Side-chain substitutions in a nanobody designed against ABHD10

The target was the palmitoyl-protein thioesterase ABHD10.

Target sequence: MPDLECPFEFPTPEGRSLRGLLIPPPTSNAPLLVFLSGFRSVHSGYKASAIAAWAAQNGCGCLRFDHLGHGISDGPFEAFRIGRGIEEAAAAIASVLQPGQALVLVGSSMGGWMGLEIARRRLLPVAGLLLIAPATEFIARRLGGALRARNRLSQDAGPCRHARPL

Starting nanobody, numbered sequentially along the chain: DVQLQESGGGLVQAGGSLRLSCAASGSISSFIAVGWWRQAPGKEREFVARIVLNRPRNLADSVKGRFTISIDSAENTLALQMNRLKPEDTAVYYCFARGDRDYWGQGTQVTVSS

A model of the two together, with the target as the first chain:
């Protein structure tokens, strides 16, 4: 498993926390990939883990976290509401995305719909969107040139710091 | 198109205070995040303070306890109160807003003399 991951925690207004894992982008030019989980799915699932591993191998950052009421995040399962989940995800992403850094949302099932809503509502500067679903899934990409930097050597590959301010 | 304009910069002696203000052409509350970055000569722009929508304020470790970030909804401005200023706080301070893209102000100079 990549040694680049560090704990991620982000508070909701009600005092509950979203939790997950962050691979900091190795440079300011490296994109941040964010995996948005499906309903009843967790950040440690196969798809999320595969995206995180790909990001580590290709010089990208990666954020993955559990929605409220899922996995290691706070709250009972019944606390999750998709509309609030979209706003919570957007706020969490906004707290770690650096200015000028390309943002790519990778969404599975419900997570894909959430990513589409984030982009359609113009909540974040989304550079690209990758949708993952069962065998008939339509995959839409909106990638700029930022992914071409994924093979650069990292100048920021130092120790992981919890709650990096950005 | 969103325009951000900083004001309140200037020259101040170490230990002094300044209040920066940022006016926006659109509603500041419509952004997912607003904040302040700064850039000293020869250095990269660095984070100072941020408000993410409906979340506790976040400040860089170097300014915690000295700086306060706030939004004045009535005036539609973002403010940075800077107390106990140090020479290392000397920089151009930029207002920042995040929505469908990242928006920057033109910057205001803060110079802290010893």
């Amino acid at each position: 498993m990549p040694d680049l991951e560090c704990p991620f925690e982000f508070p909701t207004p009600e005092g509950r926390s979203l939790r997950g894992l962050l691979i900091p982008p190795p440079t300011s030019n490296a994109p941040l990939l964010v995996f948005l989980s499906g309903f009843r799915s967790v950040h440690s699932g196969y798809k999320a883990s595969a995206i995180a591993a790909w990001a580590a191998q290709n010089g990208c950052g990666c954020l993955r976290f559990d929605h409220l009421g899922h996995g290691i995040s706070d709250g009972p399962f019944e606390a999750f509401r998709i509309g609030r989940g979209i706003e919570e995800a957007a706020a969490a992403i906004a707290s770690v995305l650096q200015p000028g850094q390309a943002l790519v949302l990778v969404g599975s099932s419900m997570g894909g719909w959430m990513g589409l809503e984030i982009a359609r509502r113009r909540l974040l500067p989304v550079a690209g969107l990758l949708l993952i679903a069962p065998a008939t899934e339509f995959i839409a990409r909106r990638l700029g040139g930022a992914l071409r930097a994924r093979n650069r050597l990292s100048q920021d590959a130092g120790p992981c710091r919890h709650a990096r301010p950005l | 198109d969103v325009q951000l304009q900083e004001s309140g910069g200037g020259l101040v002696q170490a230990g002094g205070s300044l209040r920066l203000s940022c006016a926006a052409s659109g509603s500041i509350s419509s952004f997912i995040a607003v904040g302040w970055w700064r850039q000293a000569p020869g250095k990269e722009r660095e984070f100072v303070a941020r408000i993410v929508l409906n979340r506790p304020r976040n400040l860089a470790d170097s300014v915690k306890g000295r700086f306060t970030i706030s939004i004045d909804s009535a005036e539609n401005t973002l403010a940075l109160q800077m107390n106990r200023l140090k020479p290392e706080d000397t920089a151009v301070y930029y207002c920042f807003a995040r929505g469908d893209r990242d928006y920057w102000g033109q910057g205001t100079q803060v110079t802290v003399s010893s």

All structures and effects on binding described here were predicted by computation, and none was measured.

The first design, A33M+D102L, was predicted to make the starting nanobody much less sticky toward the target. Binder A33, in CDR1, had only grazed target A94, while D102, in CDR3, had hydrogen-bonded to the backbone of target G100. Leucine cannot form that side-chain bond, but the variant could not be placed reliably on the target and neither swap could be singled out. The starting design remained the current lead.

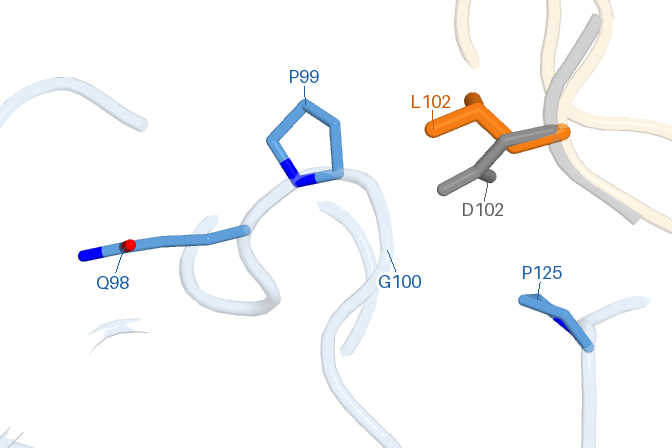
D102L overlaid on the earlier pose near target P99 and G100, with the old side chain gray, the new one orange and target residues blue. Dashes in these pictures mark polar contacts in a single prediction; a bond that most other predictions lack is treated as absent in the text.

With G99N+D100A, predicted affinity improved. Binder position 99 remained in glancing contact with the target loop from R122 to P125. The neighbouring alanine gave up the aspartate's salt bridge to target R122 but kept the packing and the backbone-to-backbone hydrogen bond, so the charge pair appeared dispensable. Binder R98 also lost a bond to target A94. The contacts did not explain the gain, and both swaps were carried forward.

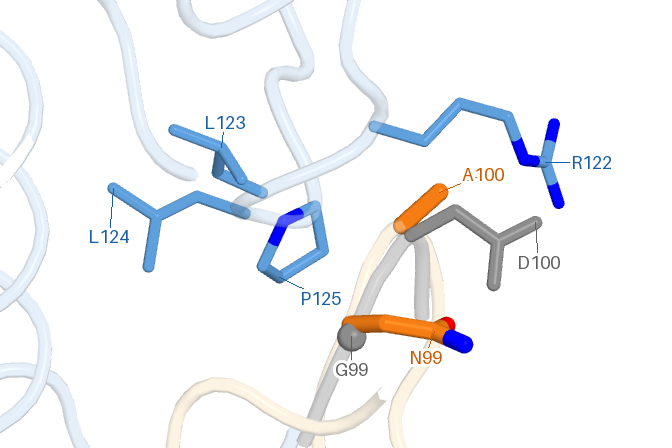
G99N+D100A beside target R122, L123, L124 and P125.

The V52Y+F96M+A100W design severely compromised computed affinity and left no dependable binding mode. In the current lead, binder V52 of CDR2 lay against the target helix at A91 and S95, F96 against target P99, and A100 against target R122. Two small side chains had become large aromatics, so crowding was a plausible cause. All three swaps were discarded.

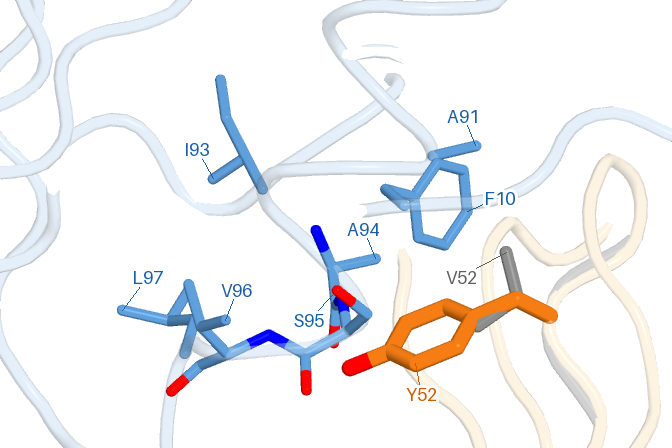
V52Y overlaid on the earlier pose near target A91, A94 and S95.

In the R98S mutant, predicted binding was greatly diminished. The CDR3 arginine had packed against target L97 and P125 and hydrogen-bonded to the backbone of L97 and Q98, whereas serine scarcely reached P125. A new contact between binder V52 and target A94 did not compensate. The site seemed to need a longer side chain, and arginine was retained.

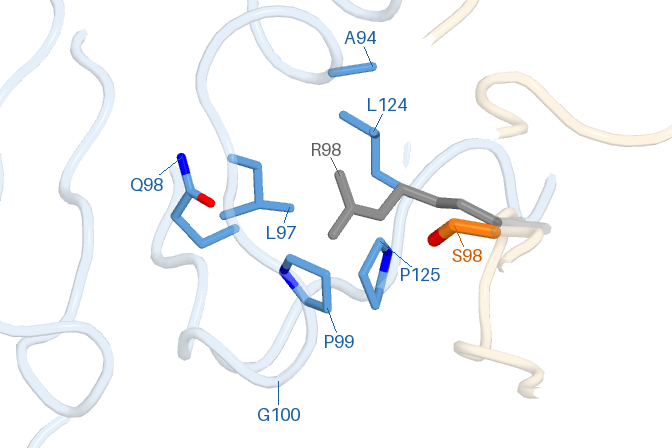
R98S among target L97, Q98 and P125.

As a variant of the current lead, A100L was predicted to be a far weaker binder and was rejected. Alanine had sat against target R122 with the two backbones hydrogen-bonded, and with leucine no reliable complex emerged. This swap was made alone and suggested that the position tolerates hydrophobic bulk poorly, consistent with the earlier tryptophan variant.

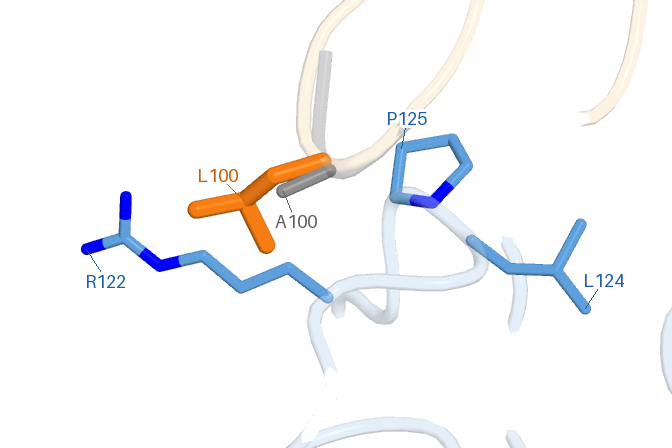
A100L near target R122, L124 and P125.

The combination R55K+R98T+N99Q rendered the modelled binder much less sticky, with no trustworthy placement. Binder R55, in CDR2, had rested on target F10 and P13, R98 had engaged target L97, Q98 and P125, and N99 had skimmed the R122 loop. Threonine, like serine, was probably too short at position 98, although the other swaps may have contributed. None was kept.

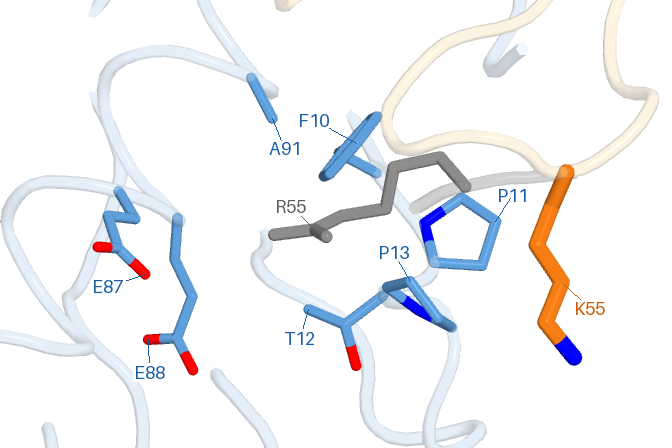
R55K near target F10, P11, T12 and P13.

For I32V+R50K, computed affinity fell sharply. Binder I32, in CDR1, had covered A90, A91 and A94 on the target helix, but valine, one carbon smaller, reached only A94. In CDR2, K50 preserved the arginine's hydrogen bond to the target S95 backbone and added contacts with target P165 and L166. Reduced coverage of the helix may have mattered, but the swaps were not tested separately, and both were dropped.

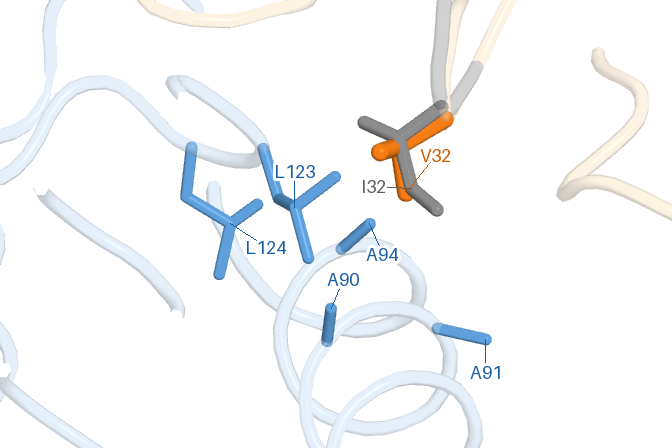
I32V facing target A90, A91 and A94.

The R98M swap boosted predicted affinity and gave a new lead. Methionine lost the arginine's hydrogen bonds to the target backbone but still packed against target L97 and P125. Binder V52, P56 and D102 also gained contacts with target A94, P11 and P99, respectively. Taken with the serine result, this implied that position 98 needed reach and nonpolar surface more than charge or hydrogen bonding.

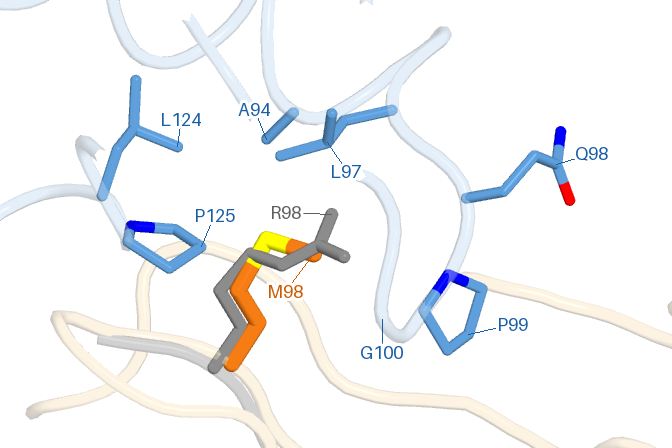
R98M among target L97, Q98 and P125.

In the V52T+A100D mutant, modelled binding was strongly diminished. Binder V52 had packed against target A91, A94 and S95, whereas threonine contacted F10 instead, and binder R55 lost a hydrogen bond to the target P11 backbone. D100 restored the salt bridge with target R122, which did not rescue the design. A hydroxyl may suit the largely nonpolar helix face poorly, though the reversion to aspartate could also have been costly. The current lead was unchanged.

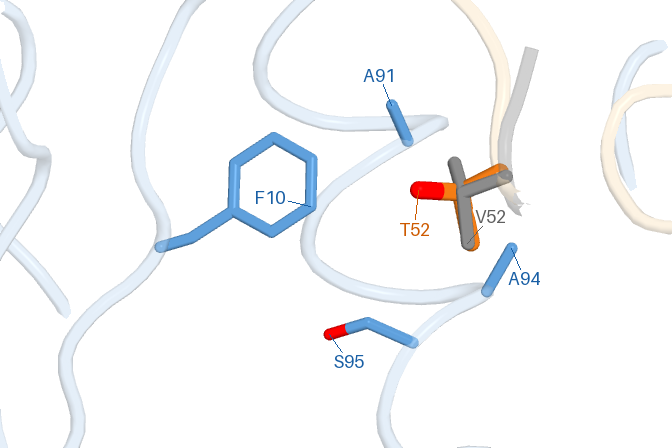
V52T near target F10, A91, A94 and S95.

Relative to that lead, R55K+D102Y was expected to bind far more weakly, and its position on the target was uncertain. Binder R55 had covered target F10, T12 and P13 while bonding to the P11 backbone, and D102 had touched target P99 and bonded to G100. Lysine lacks arginine's flat guanidinium group and tyrosine is much larger than aspartate, so either could have disturbed the fit. Neither was adopted.

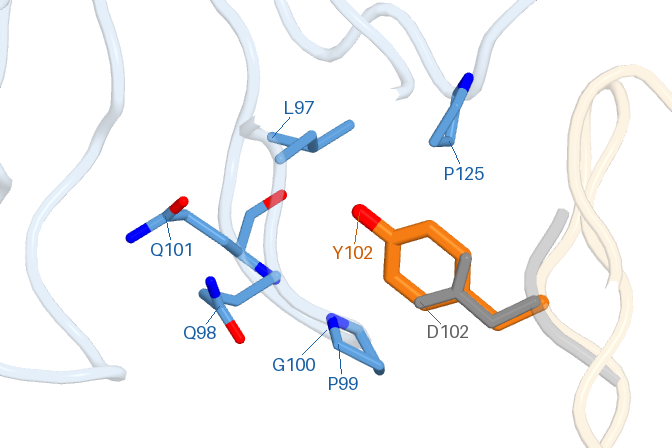
D102Y overlaid on the earlier pose near target P99, G100 and P125.

F96I left the binder about as sticky as before in the prediction. Isoleucine packed against target P99 as phenylalanine had, and binder R50 gained hydrogen bonds to the backbone of target A94 and L97. An aromatic ring thus appeared unnecessary for covering this proline, but without a clear advantage for isoleucine, F96 stayed.

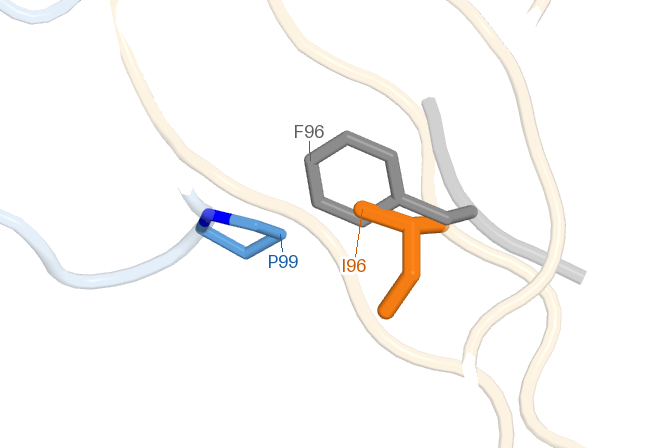
F96I against target P99.

Predicted affinity for R50F+D102T was badly compromised, and no credible complex was obtained. Binder R50 had hydrogen-bonded to the target S95 backbone, which a phenylalanine side chain cannot do, and threonine may have been too short to reproduce the bond from D102 to target G100. Every replacement of D102 so far had fared badly, though always alongside another swap. The pair was set aside.

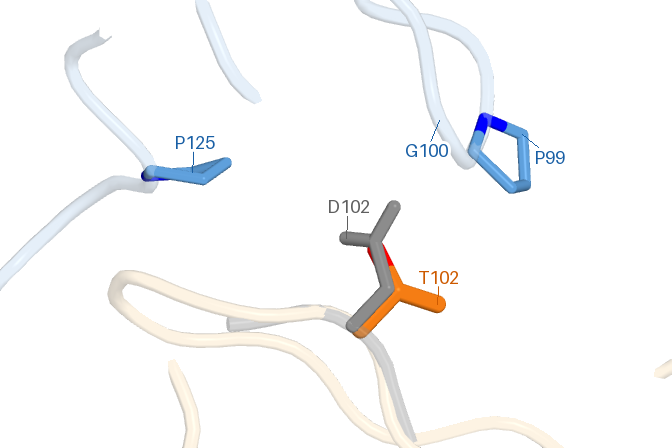
D102T overlaid on the earlier pose near target P99, G100 and P125.

The P56L+F96L design reduced computed affinity and was not retained. In CDR2, leucine exchanged the proline's contact with target P11 for contacts with F10, T12 and P13, while binder L96 still covered target P99. Binder R50, V52 and L53 gained contacts, but R55 lost both its packing on target F10 and its bond to P11. L56 may therefore have displaced its neighbour from the target strand, although a cost from F96L could not be excluded.

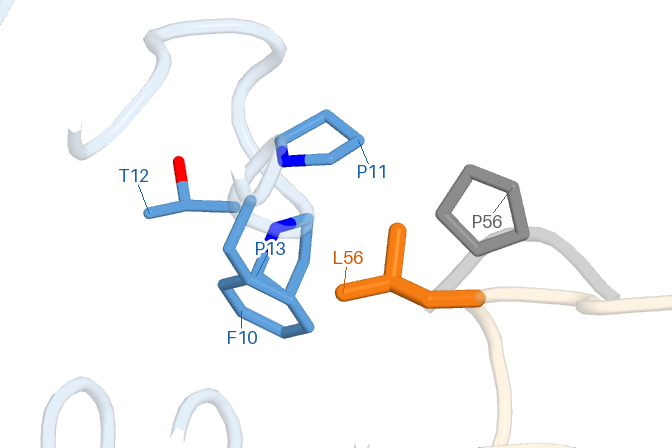
P56L beside target F10, P11, T12 and P13.

For the P56Y+M98E mutant, predicted binding was much diminished and no pose could be trusted. Binder P56 had touched target P11, and M98 had lain against target L97 and P125. Placing a carboxylate against those nonpolar residues was a likely penalty, which left the effect of tyrosine unresolved. The current lead again stood.

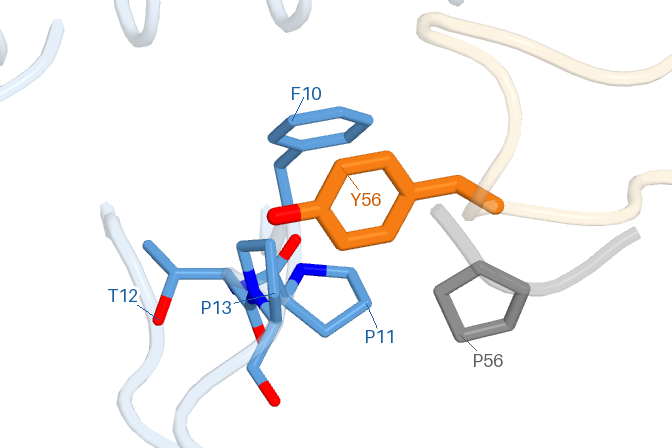
P56Y overlaid on the earlier pose near target F10, P11 and P13.

As a variant of the current lead, R55Y+R57K was predicted to be a stronger binder and replaced it. Binder Y55 kept the packing against target F10, T12 and P13 and extended it to A91, while losing the bond to P11. Binder R50 gained a bond to the target A94 backbone. Position 57 made no persistent contact with either side chain, so a flat ring suiting the strand was the likelier explanation, though it was not isolated.

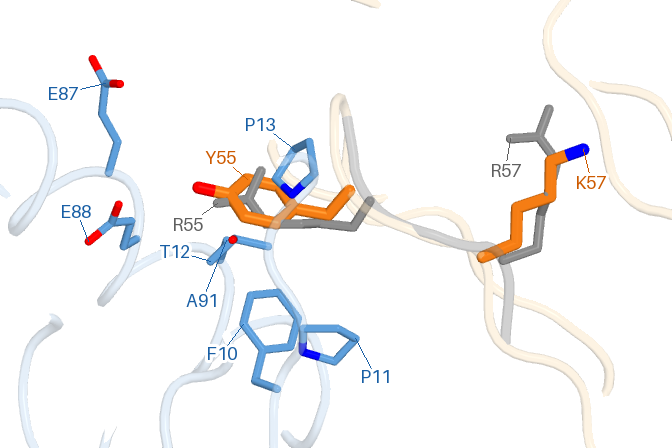
R55Y+R57K shown with target F10, T12, P13 and A91.

A33L+L53A+P56F made the modelled binder stickier toward the target, and all three swaps were carried forward. Binder L33 packed against target A94, which alanine had only brushed, A53 lightly touched target A91, and F56 covered target F10 as well as P11. Binder V52 shifted from target A94 toward F10, Y55 traded its A91 contact for a hydrogen bond to the P11 backbone, and R50 lost its bond to A94. Fuller nonpolar coverage of the helix and strand may have produced the gain, but no swap could be credited alone.

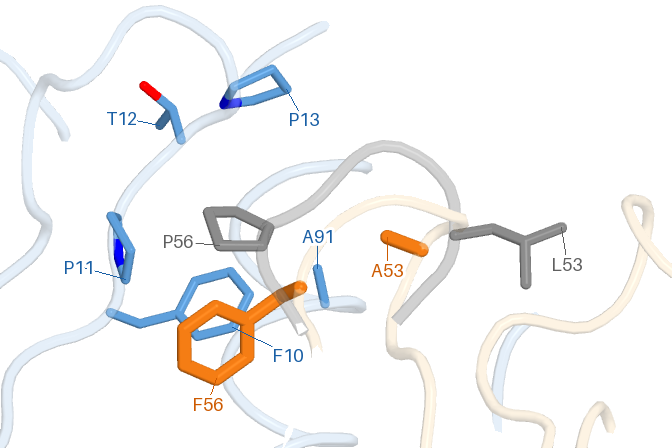
L53A+P56F beside target F10, P11 and A91.

The N99L swap left predicted affinity essentially unchanged. Leucine packed against target L123, where asparagine had only skimmed the loop, and binder I32 reached target L124. However, binder L33 lost its contact with target A94, and A100 lost its backbone bond to target R122. These changes may have offset one another, and N99 was kept.

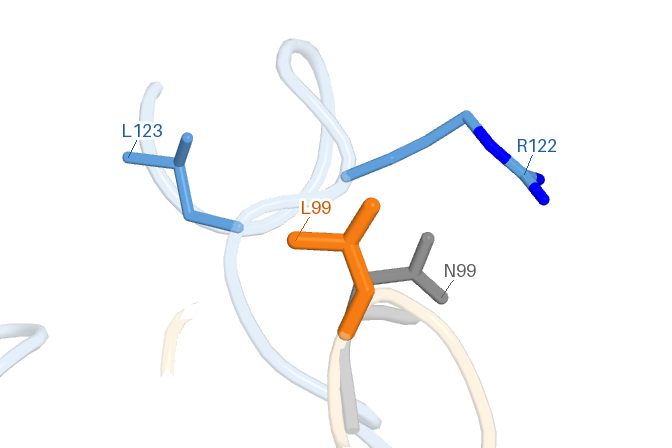
N99L beside target R122 and L123.

The best design overall therefore carried A33L+L53A+R55Y+P56F+R57K+R98M+G99N+D100A. It was predicted to bind far better than the starting nanobody, with a confidently modelled interface.

Final sequence: DVQLQESGGGLVQAGGSLRLSCAASGSISSFILVGWWRQAPGKEREFVARIVANYFKNLADSVKGRFTISIDSAENTLALQMNRLKPEDTAVYYCFAMNARDYWGQGTQVTVSS

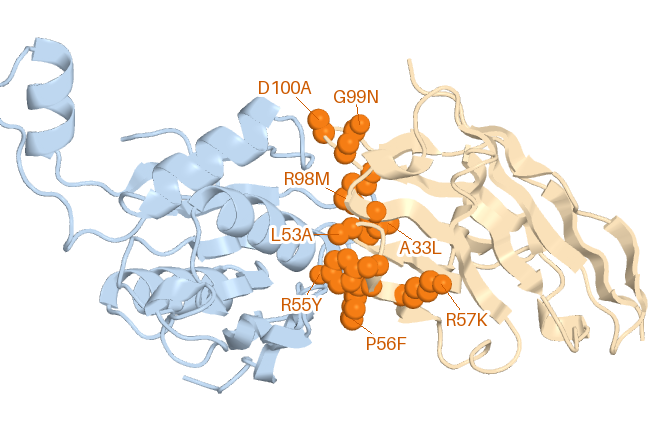
The final complex, with the target pale blue, the binder pale orange and side chains that differ from the start as orange spheres.

Taken together, the predictions favored a mostly nonpolar binder surface with a few hydrogen bonds to the target backbone. The target's alanine-rich helix face was best covered by aliphatic binder residues I32, L33 and V52, and the stretch from F10 to P13 by aromatic Y55 and F56, although this evidence came from combined swaps. Target P99 was met by framework W37 and W104 and by a hydrophobic residue at binder position 96, either phenylalanine or isoleucine. Binder R50 and D102 supplied bonds to target S95 and G100 and appeared worth preserving.

Single swaps gave the clearest guidance. The predictions favored a long, nonpolar side chain at binder position 98, against target L97 and P125, and a small one at position 100, where the preferred designs bonded to the R122 backbone without a salt bridge. Position 99 accepted asparagine or leucine. They argued against a short polar residue at 98 and hydrophobic bulk at 100 and, less certainly, against an acid at 98, lysine at 55, and polar or large residues at 52.